# Reading a nanobody interface on a Bacteroidota acyltransferase

The starting design is a 126-residue nanobody that sets all three binding loops, CDR1 to CDR3, against strands and loops of an acyltransferase from Bacteroidota.

Target: MMINVTPIKRFHVGNHGIIEEHSVVNNGVGDILVRDNSLIGLRNTIIEPITIGNNAIIAQNVAFSGLNRNYENINCSIQKKDVSTAPTKIKDECWIGTKAVITTGLTVGKHSIIAAESVVTKDIPNYCIAAGNPASIIKKQNGNTKRWEKI

Starting design: EVQLVESGGGLVQPGGSLRLSCAASGRTVIIYAMAWYRQAPGKGRELVAGIILTSYIEYADSVKGRFTISRDNAKNTLYLQMNSLRPEDTAVYYCAAIDALIGAWNLDDEKSYTYWGQGTLVTVSS

Folding the sequences together gives this model.
Amino acid sequence: MMINVTPIKRFHVGNHGIIEEHSVVNNGVGDILVRDNSLIGLRNTIIEPITIGNNAIIAQNVAFSGLNRNYENINCSIQKKDVSTAPTKIKDECWIGTKAVITTGLTVGKHSIIAAESVVTKDIPNYCIAAGNPASIIKKQNGNTKRWEKI
Amino acid sequence: EVQLVESGGGLVQPGGSLRLSCAASGRTVIIYAMAWYRQAPGKGRELVAGIILTSYIEYADSVKGRFTISRDNAKNTLYLQMNSLRPEDTAVYYCAAIDALIGAWNLDDEKSYTYWGQGTLVTVSS
């Protein structure tokens, strides 16, 4: 495990937080904030700004890819020069599957699951399962019945 | 590293109810998913119900509407409330868990489960 902490950016891991072996955590670009009871698994590289909520799990070999957000939104966000530095947000109770790729600056909503080897290029709502390359929503929890329904 | 112990099995009449419990101990922070499997005599093990974290839940078609899975993270305990029991529910019920660092998303993949309990027998008979 390699942790590189600079004095001008925040690095925080909450109570009972775990970062497993062969992961690289570097706050050189921006803050890295991990809340309580969250697990960062083996061989993860976190060198982009990120917030990870409570009780979240990042499995093995997850990549936070620096797709150029300015390029993806060039027609709509040419005036938004700081978009590429926006933190990635993994909300409470998420599981990010092994070898998934998350485009930086996105939000994965609470209680959502990213299937292994998926490539996430858009925000994921709360209570969803996303899968594929590029990832799409394949299941959602029905708020009334609490059942997980195929889309 | 993780141990799972089932309890709550027994003999019950058709139409009756039982509540199974599975206590997890050891390094439980690495468990992201838990499930109940069952094995009837002469058959393979099959998924009954599973839960990922606290909110994603799947049930086998044969138990939908009758069984309810739930998880108490504070006590590291998995429950299965079984209502409207039928003779075909007779089986040894196993608690199982998937390691967050290795496990797959598919709850119905028996090979993904790293930890298994010893099982508890449920008999539904008059």
């Amino acid at each position: 495990m390699m942790i590189n902490v600079t004095p001008i950016k925040r690095f925080h891991v909450g109570n009972h937080g775990i970062i497993e072996e062969h992961s690289v955590v570097n706050n050189g670009v921006g803050d890295i904030l991990v809340r309580d009871n969250s697990l960062i698994g083996l061989r993860n590289t976190i060198i982009e700004p990120i917030t990870i909520g409570n009780n979240a799990i990042i499995a093995q070999n997850v990549a936070f890819s620096g797709l150029n957000r300015n390029y993806e939104n060039i027609n709509c966000s040419i005036q938004k020069k700081d978009v590429s530095t926006a933190p990635t947000k993994i909300k409470d109770e998420c599981w990010i599957g092994t070898k998934a790729v998350i485009t930086t600056g996105l939000t994965v909503g609470k209680h959502s699951i990213i299937a292994a080897e998926s490539v996430v290029t858009k925000d994921i709502p709360n209570y969803c399962i996303a899968a594929g390359n590029p990832a799409s929503i394949i299941k959602k929890q029905n708020g009334n019945t609490k059942r997980w329904e195929k889309i | 590293e993780v141990q799972l112990v089932e309890s709550g099995g027994g003999l019950v009449q058709p139409g009756g109810s039982l509540r199974l419990s599975c206590a997890a101990s050891g390094r439980t922070v690495i468990i992201y998913a838990m499930a109940w499997y069952r094995q009837a005599p002469g058959k393979g093990r099959e998924l009954v119900a599973g839960i990922i974290l606290t909110s994603y839940i799947e049930y086998a078609d044969s138990v939908k509407g009758r069984f309810t899975i739930s998880r108490d993270n504070a006590k590291n305990t998995l429950y299965l409330q079984m209502n409207s029991l039928r003779p075909e529910d007779t089986a040894v019920y196993y608690c199982a868990a998937i390691d967050a660092l290795i496990g797959a998303w598919n709850l119905d993949d028996e090979k993904s489960y790293t930890y298994w309990g010893q099982g508890t027998l449920v008999t539904v008979s008059s």

CDR1 reaches target Glu20, CDR2 lies across target Glu93, His111 and Lys139, and CDR3 covers target Ile57 and Trp95. Numbering is sequential along each chain, not an antibody scheme. All structures and outcomes here are computed, so experiments might disagree.

Each mutant is compared with the parent, the best design so far, and its substitutions carry forward only if it becomes the new parent.

## p.Val29Tyr, p.Ser55Met and p.Ile102Tyr

Binder Val29 touches target Ile18, Ser55 hydrogen-bonds to target His111 and Trp148, and Ile102 grazes target Gln60. If the parent acquires all three substitutions, which way does predicted binding move?

Result: Sharply downward, with no reliable pose. Methionine may crowd the serine's polar site, but no substitution can be blamed individually.

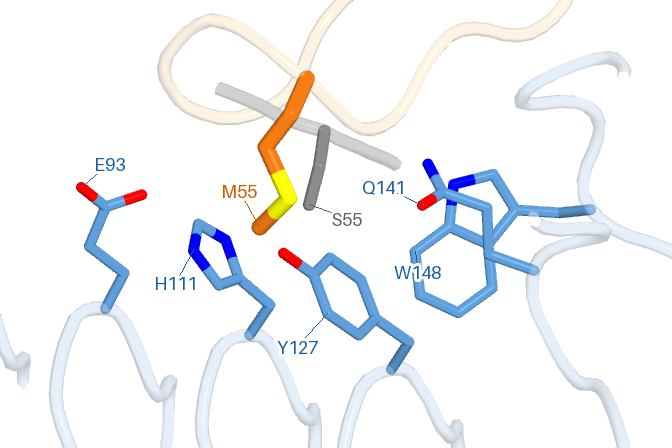
Binder p.Ser55Met near target His111, Tyr127 and Trp148, with the old side chain gray, the new orange and the target blue. Each close-up shows one of several predicted models, with close polar atoms joined by dashes; the text follows the consensus of the predictions, so the two can differ.

## p.Thr54Ser, p.Ala100Phe and p.Leu101His

Binder Thr54 hydrogen-bonds to target Glu93, Ala100 meets target Ile57, and Leu101 contacts target Leu39 and Gln60. What happens when all three change?

Result: Predicted binding stays about level. Ser54 keeps the bond, Phe100 adds target Glu20 and Leu39, and His101 trades leucine's contacts for a hydrogen bond to Glu20. Gains and losses may cancel.

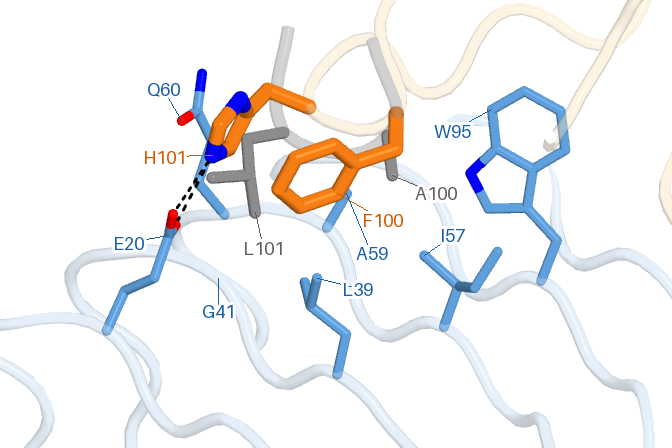
Binder p.Leu101His and p.Ala100Phe near target Glu20, Leu39, Ile57 and Gln60.

## p.Tyr56Phe

Binder Tyr56 lies against target Ile113, Ile129 and Trp148 and hydrogen-bonds to Lys139. Assume its hydroxyl is removed. Is binding predicted to drop?

Result: Yes, it is predicted to drop. The ring loses target Ile129 and Lys139, and binder Glu58 loses its salt bridge to that lysine. The hydroxyl probably helps position the lysine.

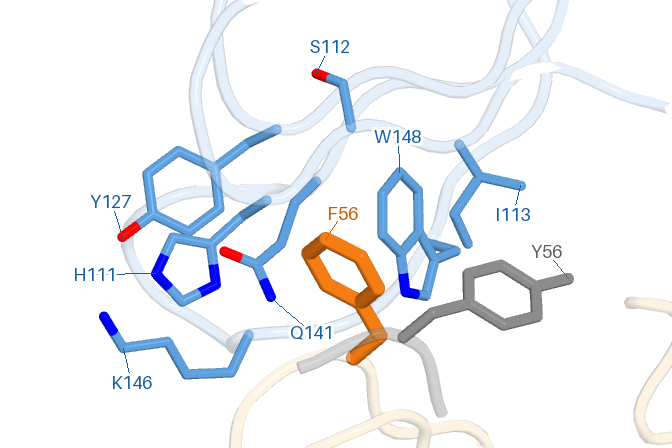
Binder p.Tyr56Phe near target Ile113 and Trp148.

## p.Arg27Tyr

Binder Arg27, in CDR1, forms a salt bridge with target Glu20. Does tyrosine here reduce predicted binding?

Result: Yes, greatly, and no dependable pose emerges. A neutral ring presumably cannot replace the charge pairing.

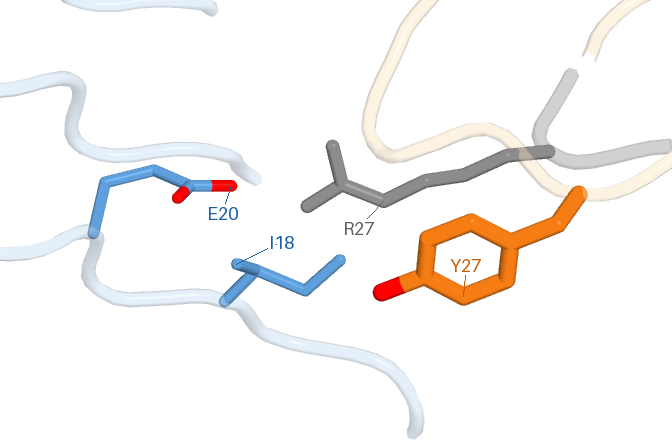
Binder p.Arg27Tyr, overlaid on the parent's pose, near target Ile18 and Glu20.

## p.Ile52Thr

Binder Ile52, in CDR2, rests on target Ile113. Is threonine likely to harm binding?

Result: Yes, severe harm is predicted, and the placement becomes uncertain. A smaller, polar side chain probably suits this hydrophobic contact poorly.

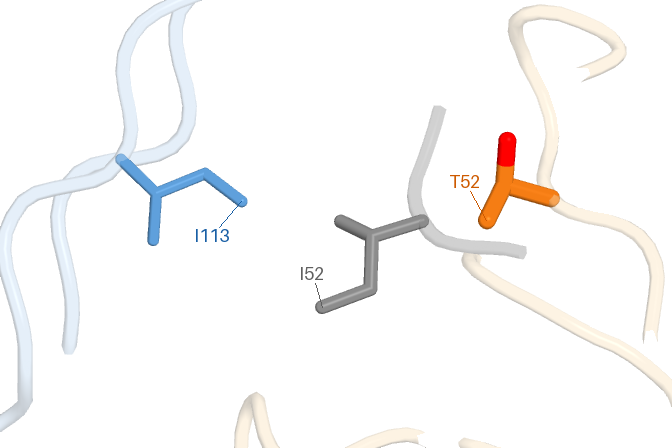
Binder p.Ile52Thr beside target Ile113.

## p.Ala104Ile

Binder Ala104, in CDR3, just brushes target Trp95. With isoleucine here, which way would predicted binding move?

Result: Steeply downward, without a convincing pose. A branched hydrophobic group may fit badly at this point in the loop.

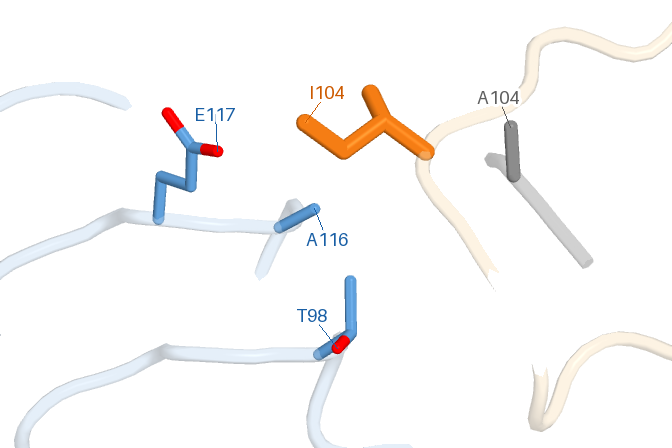
Binder p.Ala104Ile near target Thr98, Ala116 and Glu117.

## p.Tyr32Met, p.Thr54Ser and p.Trp105Ser

Binder Tyr32 touches target Trp95, Thr54 bonds to target Glu93, and Trp105 covers target Trp95, Ile129 and Ile138. What happens with these three substitutions?

Result: Predicted binding improves, and this mutant becomes the parent. Met32 reaches target Ile57 as well as Trp95, Ser54 keeps its bond, and Ser105 only skims target Ala115. Binder Ala33 and Ile98 also settle against Trp95, so repacking may outweigh the lost contacts, though no substitution is isolated.

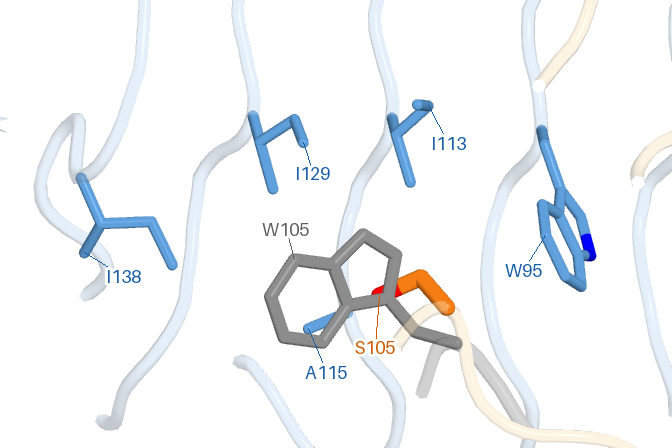
Binder p.Trp105Ser near target Trp95, Ala115, Ile129 and Ile138.

## p.Ser54Thr

Binder Ser54 hydrogen-bonds to target Glu93. Assume threonine returns. Is binding predicted to drop?

Result: No, it is predicted to stay about level, and serine remains. Threonine adds packing and a backbone hydrogen bond with Glu93, but the hydroxyl both residues share seems sufficient.

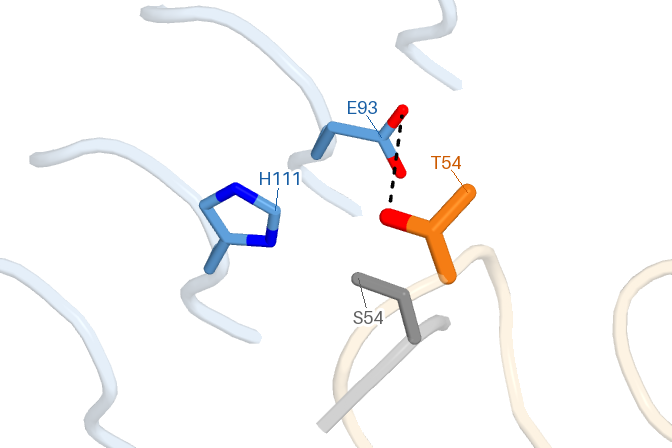
Binder p.Ser54Thr near target Glu93 and His111.

## p.Met32Asp

Binder Met32, in CDR1, lies against target Ile57 and Trp95. Does aspartate reduce predicted binding?

Result: Yes, drastically, leaving no trustworthy pose. Burying a charge against hydrophobic side chains is probably costly.

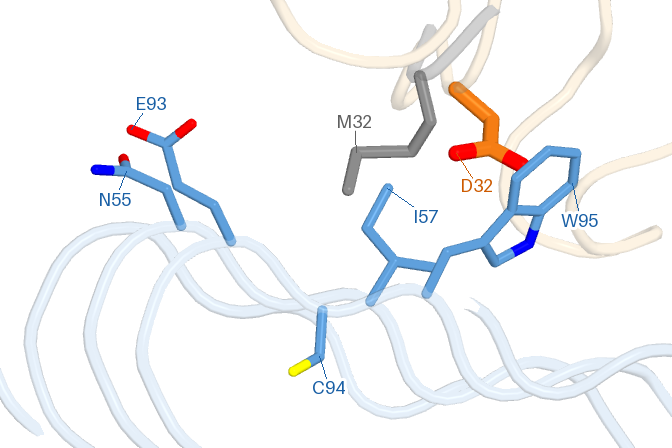
Binder p.Met32Asp, overlaid on the parent's pose, near target Ile57, Glu93 and Trp95.

## p.Arg27Gln, p.Leu101Asp and p.Ile102Tyr

Binder Arg27 pairs with target Glu20, Leu101 touches target Glu20, Leu39 and Gln60, and Ile102 grazes target Gln60 and Thr98. Is this combination likely to be harmful?

Result: Yes, a large loss is predicted, and the pose is unresolved. Removing a positive charge and adding a negative one near Glu20 may both contribute.

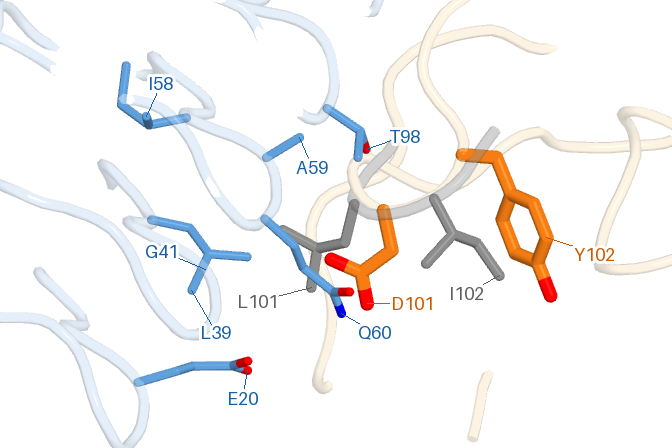
Binder p.Leu101Asp and p.Ile102Tyr, overlaid on the parent's pose, near target Glu20, Leu39, Gln60 and Thr98.

## p.Ile52Phe, p.Ile102Val and p.Ser105Pro

Binder Ile52 sits against target Trp95 and Ile113, Ile102 brushes target Gln60 and Thr98, and Ser105 skims target Ala115. Where would these substitutions send predicted binding?

Result: Far downward, with no settled pose. Phenylalanine's bulk or proline's backbone constraint could be responsible.

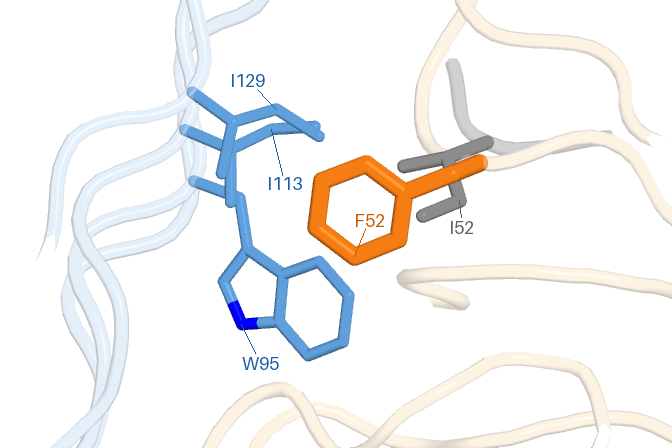
Binder p.Ile52Phe, overlaid on the parent's pose, near target Trp95, Ile113 and Ile129.

## p.Arg27Lys

Binder Arg27 pairs with target Glu20, and lysine is also positive. What happens when the binder carries lysine?

Result: Predicted binding deteriorates badly, and no reliable pose remains. Charge alone seems insufficient; arginine's reach and forked hydrogen-bonding tip may matter.

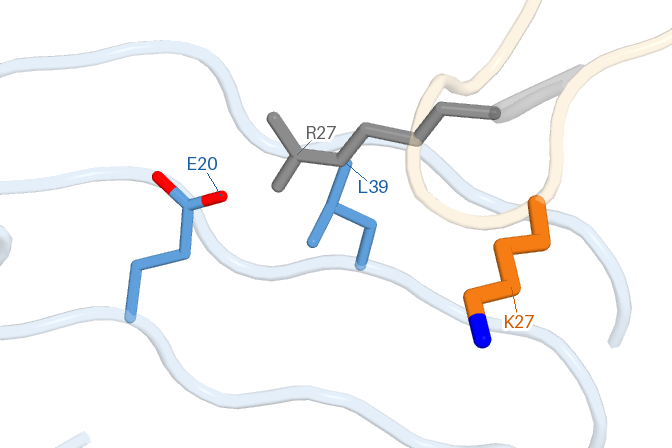
Binder p.Arg27Lys, overlaid on the parent's pose, near target Glu20 and Leu39.

## p.Met32Glu

Binder Met32 contacts target Ile57 and Trp95. Assume glutamate, similar in length, replaces it. Is binding predicted to drop?

Result: Yes, steeply, with the placement in doubt. As with aspartate, the likely problem is an acid on a hydrophobic patch near target Glu93.

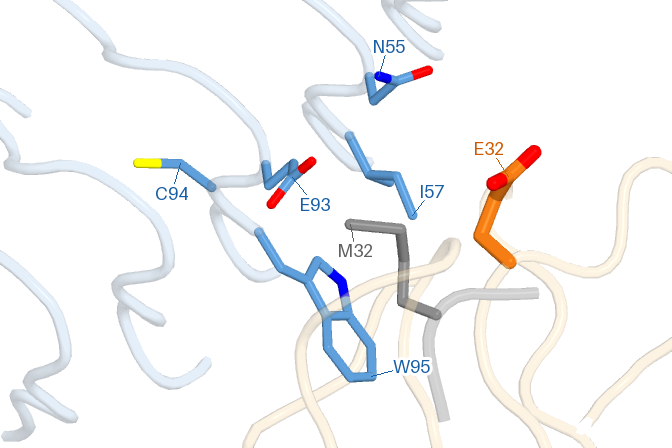
Binder p.Met32Glu near target Ile57, Glu93 and Trp95.

## p.Ile30Val, p.Glu58Asp and p.Ile102Tyr

Binder Ile30 rests on target Leu39, Glu58 pairs with target Lys139, and Ile102 grazes target Gln60 and Thr98. Do these substitutions reduce predicted binding?

Result: Yes, they reduce it. Asp58 keeps the salt bridge and Tyr102 gains a backbone hydrogen bond to target Thr98, but Val30 scarcely reaches Leu39. That looser packing is one possible cause.

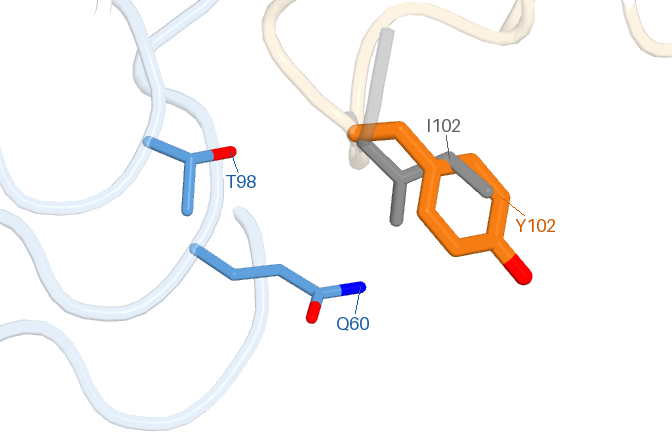
Binder p.Ile102Tyr near target Gln60 and Thr98.

## p.Ile52Leu

Binder Ile52 touches target Trp95 and Ile113. Is its isomer leucine likely to harm binding?

Result: Yes, a large loss is predicted, without a dependable pose. Size and hydrophobicity hardly change, so the branching pattern probably matters.

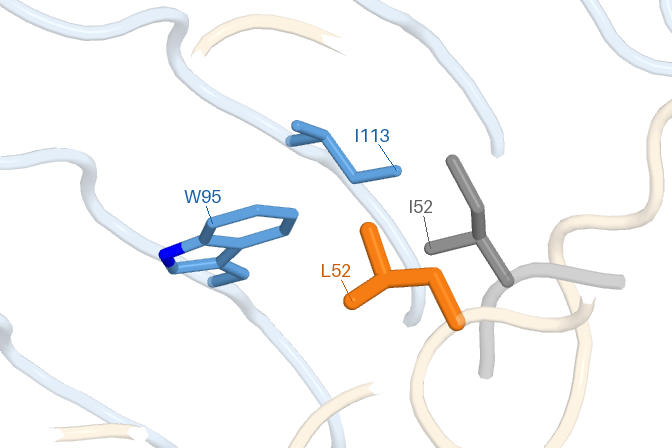
Binder p.Ile52Leu near target Trp95 and Ile113.

## p.Ala104Asn

Binder Ala104 now has no consistent target contact. With asparagine here, which way would predicted binding move?

Result: Upward, and this mutant becomes the parent. Asn104 lightly touches target Trp95 and Ala116, while binder Ile102 settles onto target Gln60. A polar group may suit this edge, though these modest contacts do not fully explain the gain.

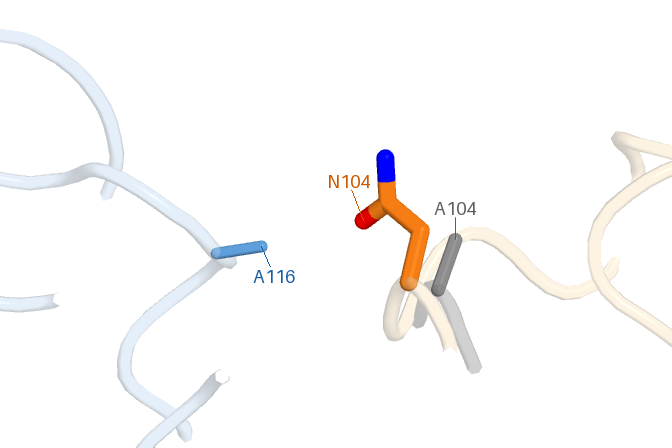
Binder p.Ala104Asn beside target Ala116.

## p.Ile52Phe

Binder Ile52 still meets target Trp95 and Ile113. What happens with phenylalanine as the only change?

Result: Predicted binding deteriorates. The ring keeps target Trp95 but exchanges Ile113 for Ile57. Although contacts form elsewhere, binder Met32, Leu53 and Tyr56 each lose some packing, suggesting that the ring displaces its neighbors.

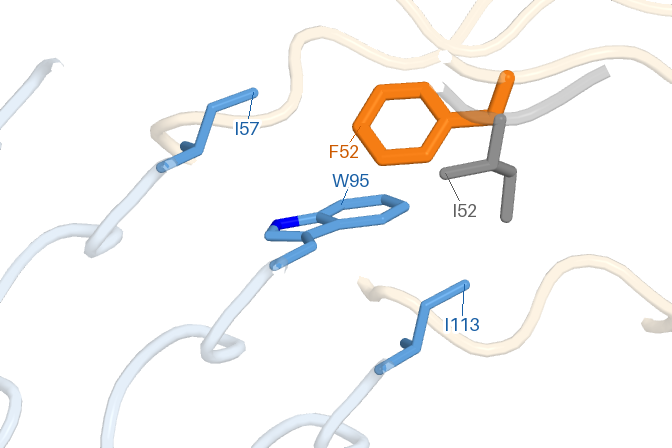
Binder p.Ile52Phe near target Ile57, Trp95 and Ile113.

## p.Ser105Trp

Binder Ser105 now rests against target Trp95. Assume tryptophan is restored. Is binding predicted to drop?

Result: No, it is predicted to rise, and the substitution is kept. Trp105 spans target Trp95, Ile113, Ala115, Ile129, Ile138 and Lys139, and binder Asn104 hydrogen-bonds to the backbone of target Ala116. The large ring probably fills this mostly hydrophobic surface, so the earlier gain may have come despite p.Trp105Ser.

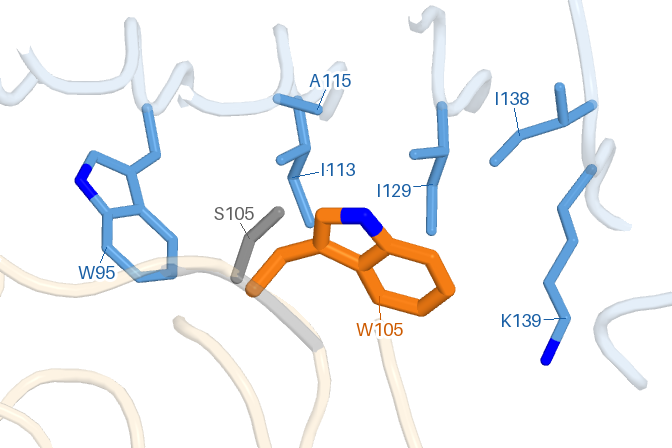
Binder p.Ser105Trp near target Trp95, Ile113, Ile129 and Ile138.

## What this target wants from a binder

The best design carries p.Tyr32Met, p.Thr54Ser and p.Ala104Asn. It is predicted to bind far better than the start, through a confidently modelled interface.

Final design: EVQLVESGGGLVQPGGSLRLSCAASGRTVIIMAMAWYRQAPGKGRELVAGIILSSYIEYADSVKGRFTISRDNAKNTLYLQMNSLRPEDTAVYYCAAIDALIGNWNLDDEKSYTYWGQGTLVTVSS

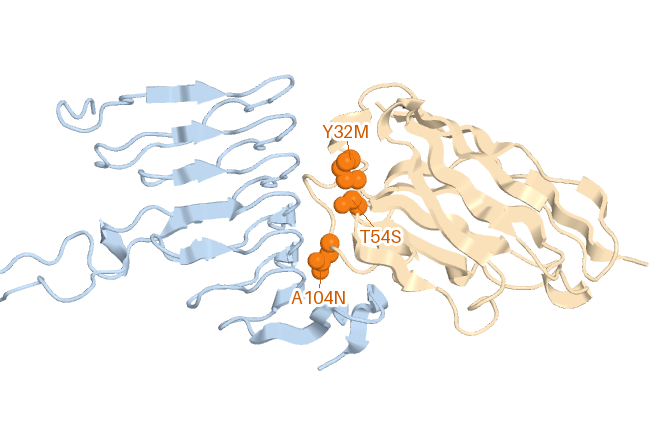
The final complex, with the target pale blue, the binder pale orange and side chains that differ from the start as orange spheres.

The predictions favor a fitted hydrophobic center over target Ile57, Trp95 and Ile113. In the binder, that means flexible methionine at 32, isoleucine specifically at 52 and broad tryptophan at 105.

Around it they favor polar partners: binder Arg27 for target Glu20, serine or threonine at 54 for target Glu93, Tyr56 with its hydroxyl for target Lys139, and Asn104 for the backbone of target Ala116. Binder Ser55 and Leu101 also hydrogen-bond to the target, though neither is tested alone.

They disfavor acids at binder position 32, isoleucine at 104, and even conservative-looking swaps at 27, 52 and 56, where exact shape and hydrogen bonding appear to count.